# Designing a nanobody against a DUF5615 protein

The target is a DUF5615 domain-containing protein from the PVC group of bacteria, possibly just one domain of it.

Target sequence: MRFIIHGTTASPAIAEALLRHGHKVVSAEEAKIAPDGLPIEFFAACHKAQVDVLTTDAEMADAPFQTPVKFDRSLVFLQLAGGDIEQDDAVDRLFERYKRLTPGRMYTVTETRVKIRQLPGQS

Starting nanobody: EVQLVESGGGLVQAGESLRLSCAASGSPIRYYYLGWYRQPPGKQREGVAAIKPDDSTFYAESVKGRFAISKANAKNTVYLQMNSLRPEDTAVYYCKVRRGLRQYWGQGTQVTVSS

In silico complex, binder last:
């Protein structure tokens, strides 16, 4: 899977863990994402680039539920209070359980659980 | 089920070293994620160090170069070597083992570093 990593609290450990699980990391430049765009514009750009999203930002993770956007990939929300150790472990827990994520779903990874929620449809 | 017992905590002066041990029973630790975490007074528990089943190690930035995680599979034990201790390292230290979504925690051992 090809992931874009979002969030000011996102550790470099996330990218290392994604690579270790056989995934790729895409920069905002490669995905043609404006650095200060709205969350909906971010998801629309990710859809166009056909990349999956991993965010540490609760507001970004909530955006597809607040406003309609065309985004048919997967969304990962790391809902954590910690840094490098916690974020690395969360990525490991997710992909040890799910080798591939299902398009159209949001996976919320807490310190103890992986929760799955359907993203809004495109209708 | 995995049971964990931490030991090696205590009171030390700044600049000294301490070695924590976490003895596991109930399952071999070879196949587990192994981590050390700490809870400073009045703060949330935070990750300190981890060792993966493939023996790769990871450290919080605040302890890099000072702390070393290791394991002895034959003794079913994980260690945290803590060097150049500082007063801000004062915390209850916990070991954690994890396989998949199942996580097991020890009861913790107190480390106090005086100036």
């Amino acid at each position: 899977m090809r992931f874009i990593i979002h969030g000011t609290t996102a550790s470099p450990a996330i990218a290392e863990a994604l690579l270790r699980h056989g995934h790729k990391v895409v920069s905002a430049e490669e995905a043609k994402i404006a650095p200060d765009g709205l969350p909906i514009e971010f998801f629309a750009a990710c859809h166009k680039a056909q990349v999956d999203v991993l965010t540490t930002d609760a507001e970004m993770a909530d955006a597809p539920f607040q406003t309609p956007v065309k985004f048919d990939r997967s969304l990962v929300f790391l809902q954590l209070a910690g840094g490098d150790i916690e974020q690395d472990d969360a990525v490991d827990r997710l992909f040890e359980r799910y080798k591939r994520l299902t398009p159209g779903r949001m996976y919320t990874v807490t310190e103890t659980r992986v929760k799955i929620r359907q993203l809004p449809g495109q209708s | 089920e995995v049971q964990l017992v931490e030991s090696g905590g205590g009171l030390v002066q700044a600049g000294e070293s301490l070695r924590l041990s976490c003895a596991a029973s109930g399952s071999p630790i070879r196949y587990y994620y192994l981590g050390w975490y700490r809870q400073p007074p009045g703060k949330q528990r935070e990750g300190v160090a981890a060792i993966k089943p493939d023996d790769s190690t990871f450290y919080a930035e605040s302890v890099k170069g000072r702390f070393a995680i290791s394991k002895a599979n034959a003794k079913n034990t994980v260690y945290l070597q803590m060097n150049s201790l500082r007063p801000e390292d004062t915390a209850v230290y916990y070991c954690k083992v994890r396989r998949g979504l199942r996580q097991y925690w020890g009861q913790g051992t107190q480390v106090t570093v005086s100036s």

The site is mostly helical, spanning target D84 to E96 along with A13 and R20, and extends to loop residues E111 and T112 and strand residue V114. Numbering is sequential along each chain, not an antibody scheme.

All structures and outcomes here are computed, not measured. Each variant mutates the working design, the best nanobody so far, and is compared with it.

## 1. R98S

Problem: Binder R98, in CDR3, forms salt bridges with target D89 and E96 and lies against R93. What does R98S do?

Solution: Predicted binding is essentially unchanged, so R98 stays. Serine hydrogen-bonds to D89 and still contacts R93, while binder Y33 gains contacts with target D88 and D92. These may offset the lost salt bridges.

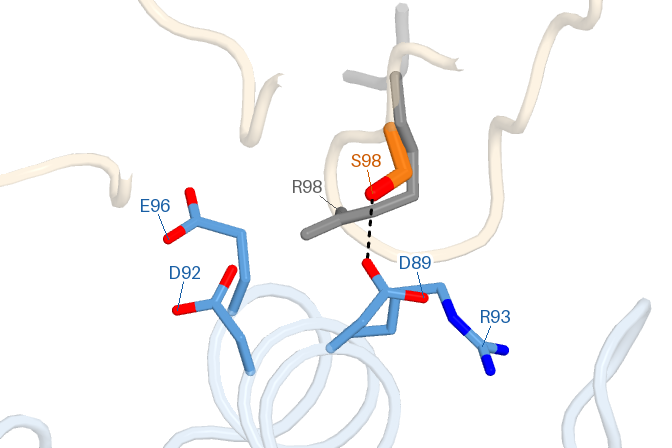
R98S beside target D89, D92, R93 and E96, with the old side chain gray, the new one orange and target residues blue. Each close-up shows one of several predicted models, with close polar atoms joined by dashes; the text follows the consensus of the predictions, so the two can differ.

## 2. Y33R

Problem: Binder Y33, in CDR1, rests against target D89. How does Y33R fare?

Solution: It ranks better and joins the working design. Arginine forms salt bridges with target D88, D89 and D92 and a hydrogen bond to the I85 backbone. Its long, positive side chain probably suits these clustered carboxylates.

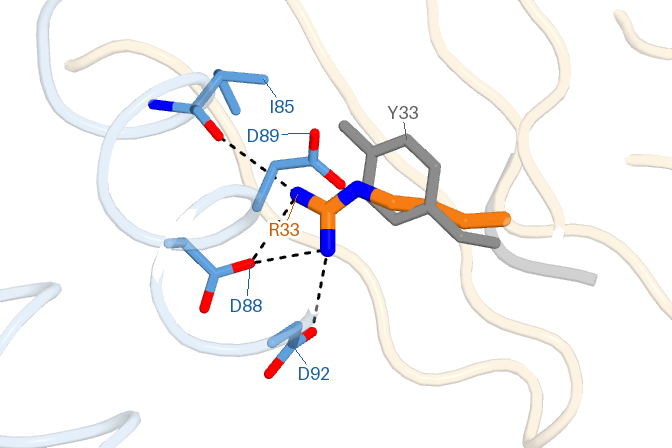
Y33R with target I85, D88, D89 and D92.

## 3. K52P

Problem: Binder K52, in CDR2, pairs with target D88 and D92 near the like charge of R20. What follows from K52P?

Solution: Predicted binding is reduced, and K52 stays. Proline hardly reaches those residues, and binder Q103 loses its hydrogen bond to target E111. Losing the lysine's salt bridges is a likely cause.

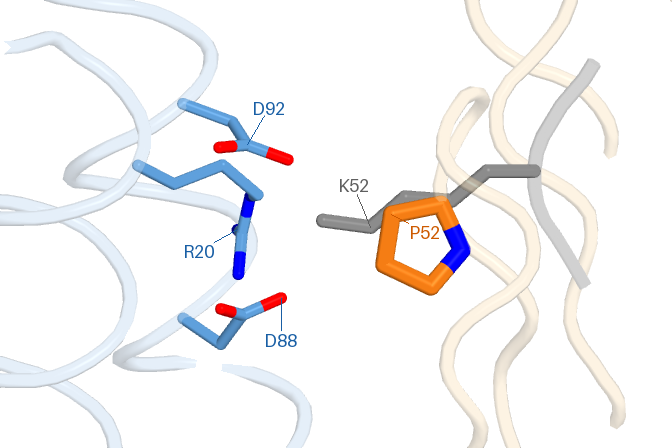
K52P with target R20, D88 and D92.

## 4. G100L

Problem: Binder G100, in CDR3, only grazes target R93 and E96. Does G100L matter?

Solution: The ranking is about the same, so glycine remains. Leucine makes equally little contact, although binder L101 now meets target R93. Position 100 seems peripheral.

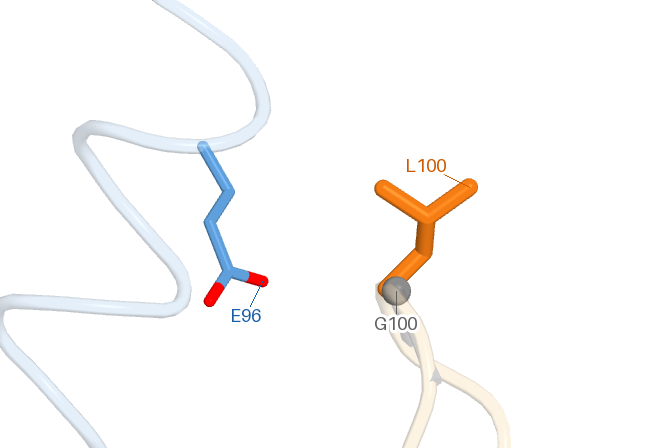
G100L with target E96.

## 5. R98H

Problem: Binder R98 bridges to target D89 and E96. What happens with R98H?

Solution: The variant ranks far worse and is dropped. No reliable binding pose emerges, so contacts cannot explain the result. Lost charge alone seems insufficient, since serine was tolerated, albeit before Y33R.

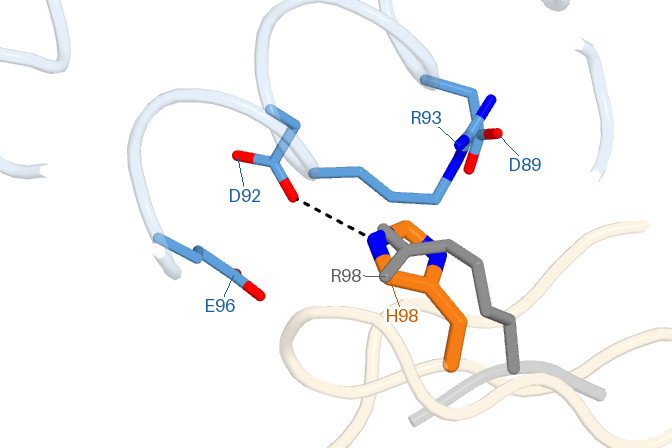
R98H with target D89, D92, R93 and E96.

## 6. R33N and Q103H

Problem: Binder R33 engages target D88, D89 and D92, while Q103, in CDR3, hydrogen-bonds to the target's E111 backbone. What do R33N and Q103H do together?

Solution: The modelled interface deteriorates sharply, and neither is kept. N33 hydrogen-bonds to target E96 instead, and H103 merely brushes T112. Both original interactions vanish, so the blame cannot be divided.

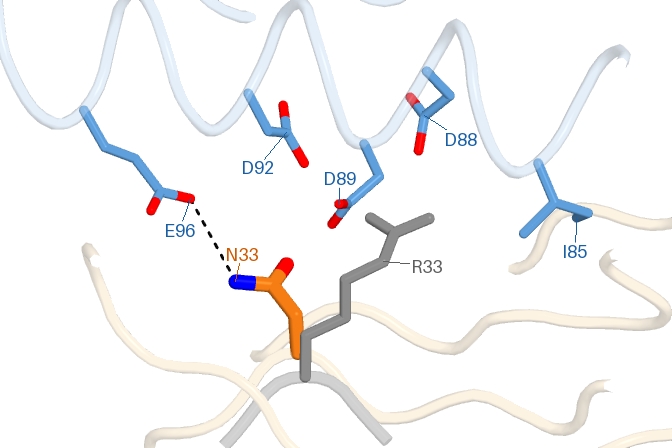
R33N with target I85, D88, D89, D92 and E96.

## 7. R33L and G100A

Problem: Binder R33 sits among the target's aspartates, and G100 skims target R93 and E96. How do R33L and G100A fare?

Solution: The pair is computed to be strongly unfavorable and is discarded. L33 scarcely contacts target D89 and D92, and A100 remains marginal. The lost salt bridges are the likelier cause, though this variant does not isolate them.

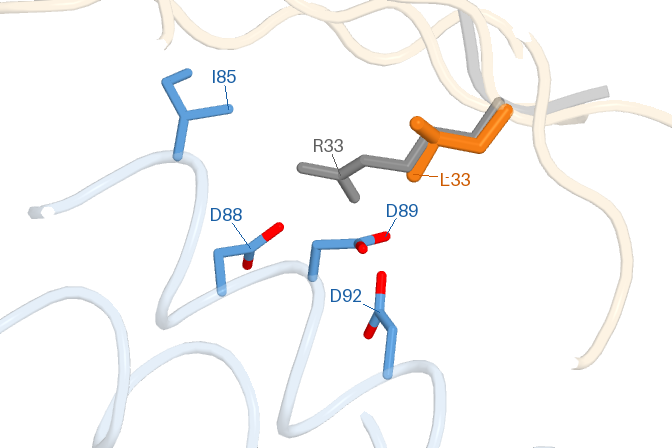
R33L with target I85, D88, D89 and D92.

## 8. K52L and R98K

Problem: Binder K52 pairs with target D88 and D92, and R98 with D89 and E96. What comes of K52L with R98K?

Solution: Predicted binding is greatly reduced, so both are dropped. L52 lies against target R20 without salt bridges, and K98 pairs with D89 and D92 but not E96. Binder R33 also loses target D92, and Q103 loses E111. Either mutation could be responsible.

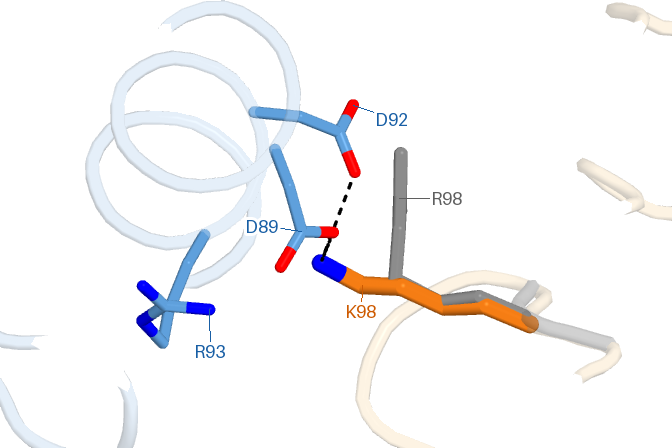
R98K with target D89, D92 and R93, the old binder overlaid on the new pose.

## 9. F58M

Problem: Binder F58, in CDR2, contacts target I85. What is the effect of F58M?

Solution: The modelled interface improves, and M58 is carried forward. Methionine nestles against target D84, I85 and D88, although binder K52 loses its bridge to D92. A flexible chain may follow the helix surface better than a rigid ring.

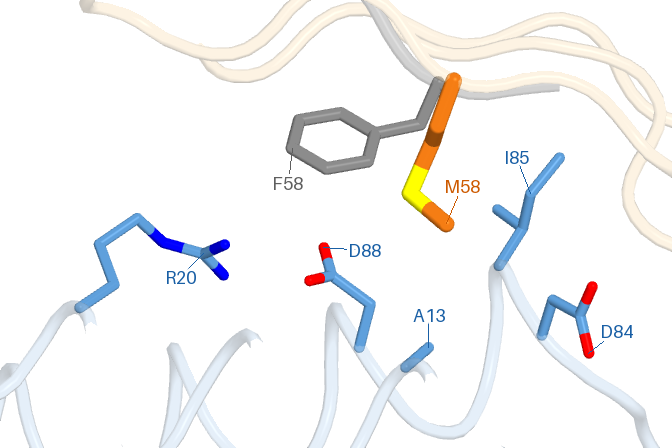
F58M with target A13, R20, D84, I85 and D88.

## 10. K52R and G100L

Problem: Binder K52 now touches target R20 and pairs with D88, while G100 hardly meets the target. What about K52R with G100L?

Solution: This variant ranks better, and both mutations enter the working design. R52 keeps the lysine's partners, L100 stays marginal, and binder L101 gains contact with target R93. Because G100L alone was neutral earlier, K52R may matter more, but the contacts do not settle it.

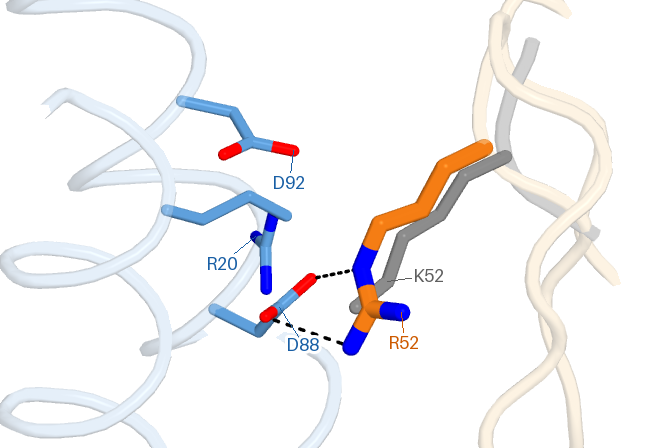
K52R with target R20, D88 and D92.

## 11. R52L

Problem: Binder R52 lies against target R20 and forms a salt bridge with D88. What does R52L do?

Solution: It is expected to hurt, so R52 stays. Leucine keeps the R20 contact but cannot pair with D88. That salt bridge apparently outweighs any repulsion from R20.

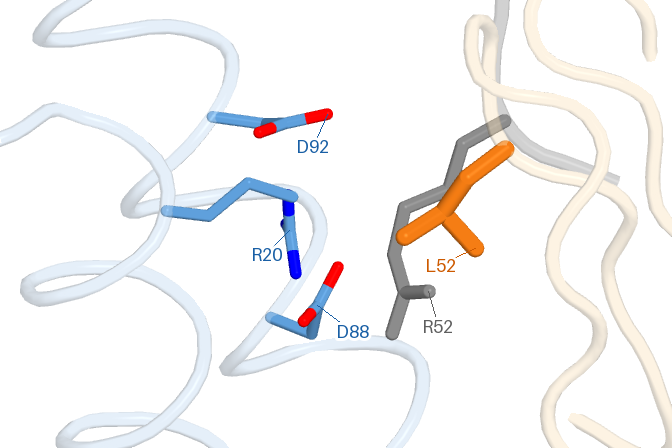
R52L with target R20, D88 and D92.

## 12. R98V

Problem: Binder R98 still contacts target D89, R93 and E96. How does R98V compare?

Solution: Predicted binding is much reduced, and R98 is retained. Valine makes only faint contact with D89. Unlike serine, its side chain cannot hydrogen-bond to that aspartate, which may explain the difference, though the surrounding design has also changed.

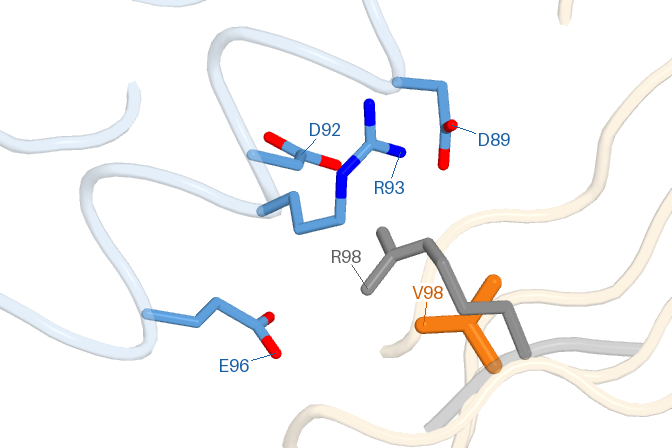
R98V with target D89, D92, R93 and E96.

## 13. L101N

Problem: Binder L101, in CDR3, leans on target R93. What follows from L101N?

Solution: Predicted binding is about unchanged, and leucine stays. Asparagine only skims target R93, R97, T112 and V114, suggesting that the leucine contact contributes little.

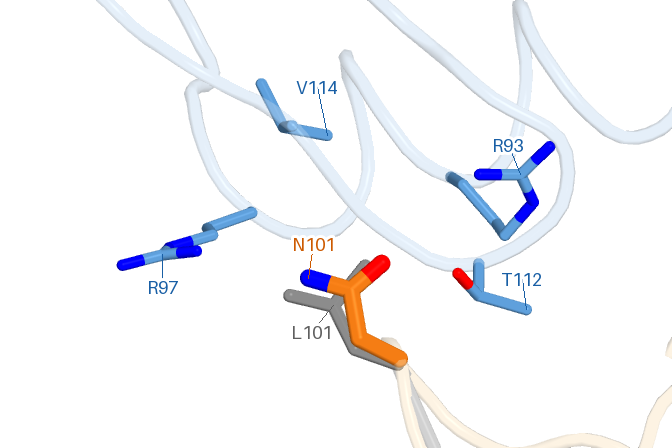
L101N with target R93, R97, T112 and V114.

## 14. R52F and Q103D

Problem: Binder R52 pairs with target D88, and Q103 bonds to the target's E111 backbone. What happens with R52F and Q103D?

Solution: The variant ranks far worse and is set aside. F52 contacts target R20 and D88 without a salt bridge, while D103 brings negative charge near D89. Binder R33 and R98 lose their bridges to target D92 and E96, respectively. Both mutations plausibly weaken the charge match, but neither is isolated.

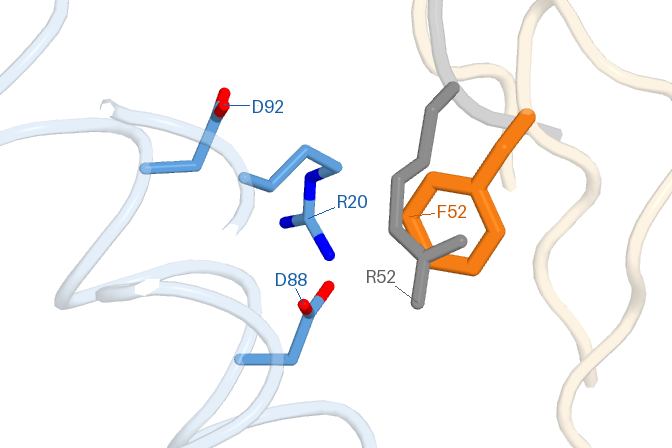
R52F with target R20, D88 and D92.

## 15. R33L

Problem: Binder R33 pairs with target D88, D89 and D92. What does R33L do alone?

Solution: It is expected to hurt badly, so arginine stays. Leucine just brushes D89, and new bridges from binder R52 and R98 to target D92 do not compensate. This supports R33L as the main liability in variant 7.

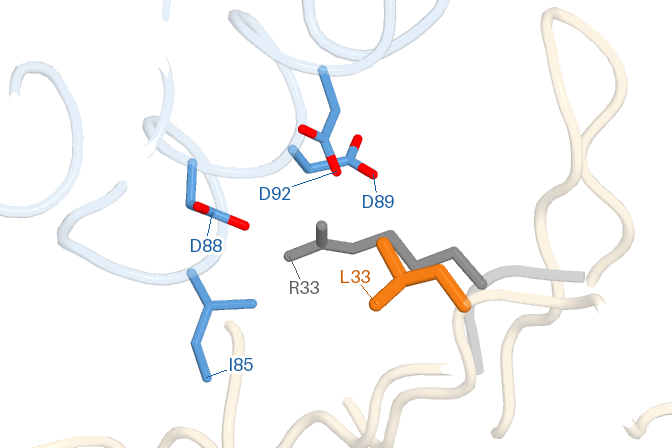
R33L with target I85, D88, D89 and D92.

## 16. R33D and L101M

Problem: Binder R33 faces the target's aspartates, and L101 touches target R93. How do R33D and L101M fare?

Solution: The modelled interface deteriorates greatly, and neither is adopted. D33 sits near the like charges of target D92 and E96, while M101 contacts R97. Charge reversal is the likelier cause, given position 101's earlier tolerance, but it is not tested alone.

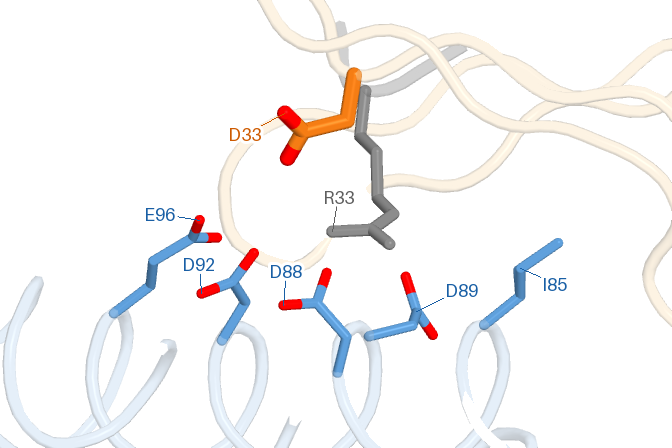
R33D with target I85, D88, D89, D92 and E96.

## The final design and what the target wants

The best design is variant 10, carrying Y33R, K52R, F58M and G100L. It ranks far better than the start, and its interface is predicted with confidence.

Final nanobody: EVQLVESGGGLVQAGESLRLSCAASGSPIRYYRLGWYRQPPGKQREGVAAIRPDDSTMYAESVKGRFAISKANAKNTVYLQMNSLRPEDTAVYYCKVRRLLRQYWGQGTQVTVSS

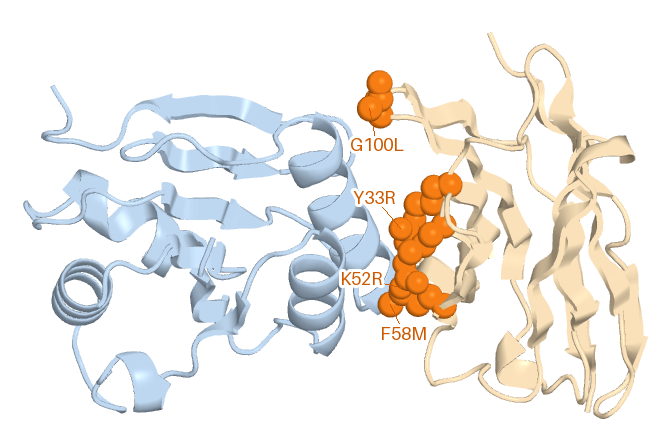
The final complex, with the target pale blue, the binder pale orange and side chains that differ from the start as orange spheres.

The predictions favor long, positive side chains facing the target's acidic helix. Binder R33 reaches target D88, D89 and D92, R52 pairs with D88, and R98 with D89 and E96, despite nearby target R20 and R93. Position 98 tolerated serine in the starting design, but later histidine and valine fared very poorly.

Around target I85, the predictions favor flexible, nonpolar methionine at binder position 58, alongside Y37 and A50. Binder K96 also pairs with target D89, and R45 and Q103 hold target E111, though none was tested alone. Binder positions 100 and 101 appear permissive.

The models argue against trading R33 or R52 for nonpolar residues and, less directly, against placing acidic side chains near the target's carboxylates.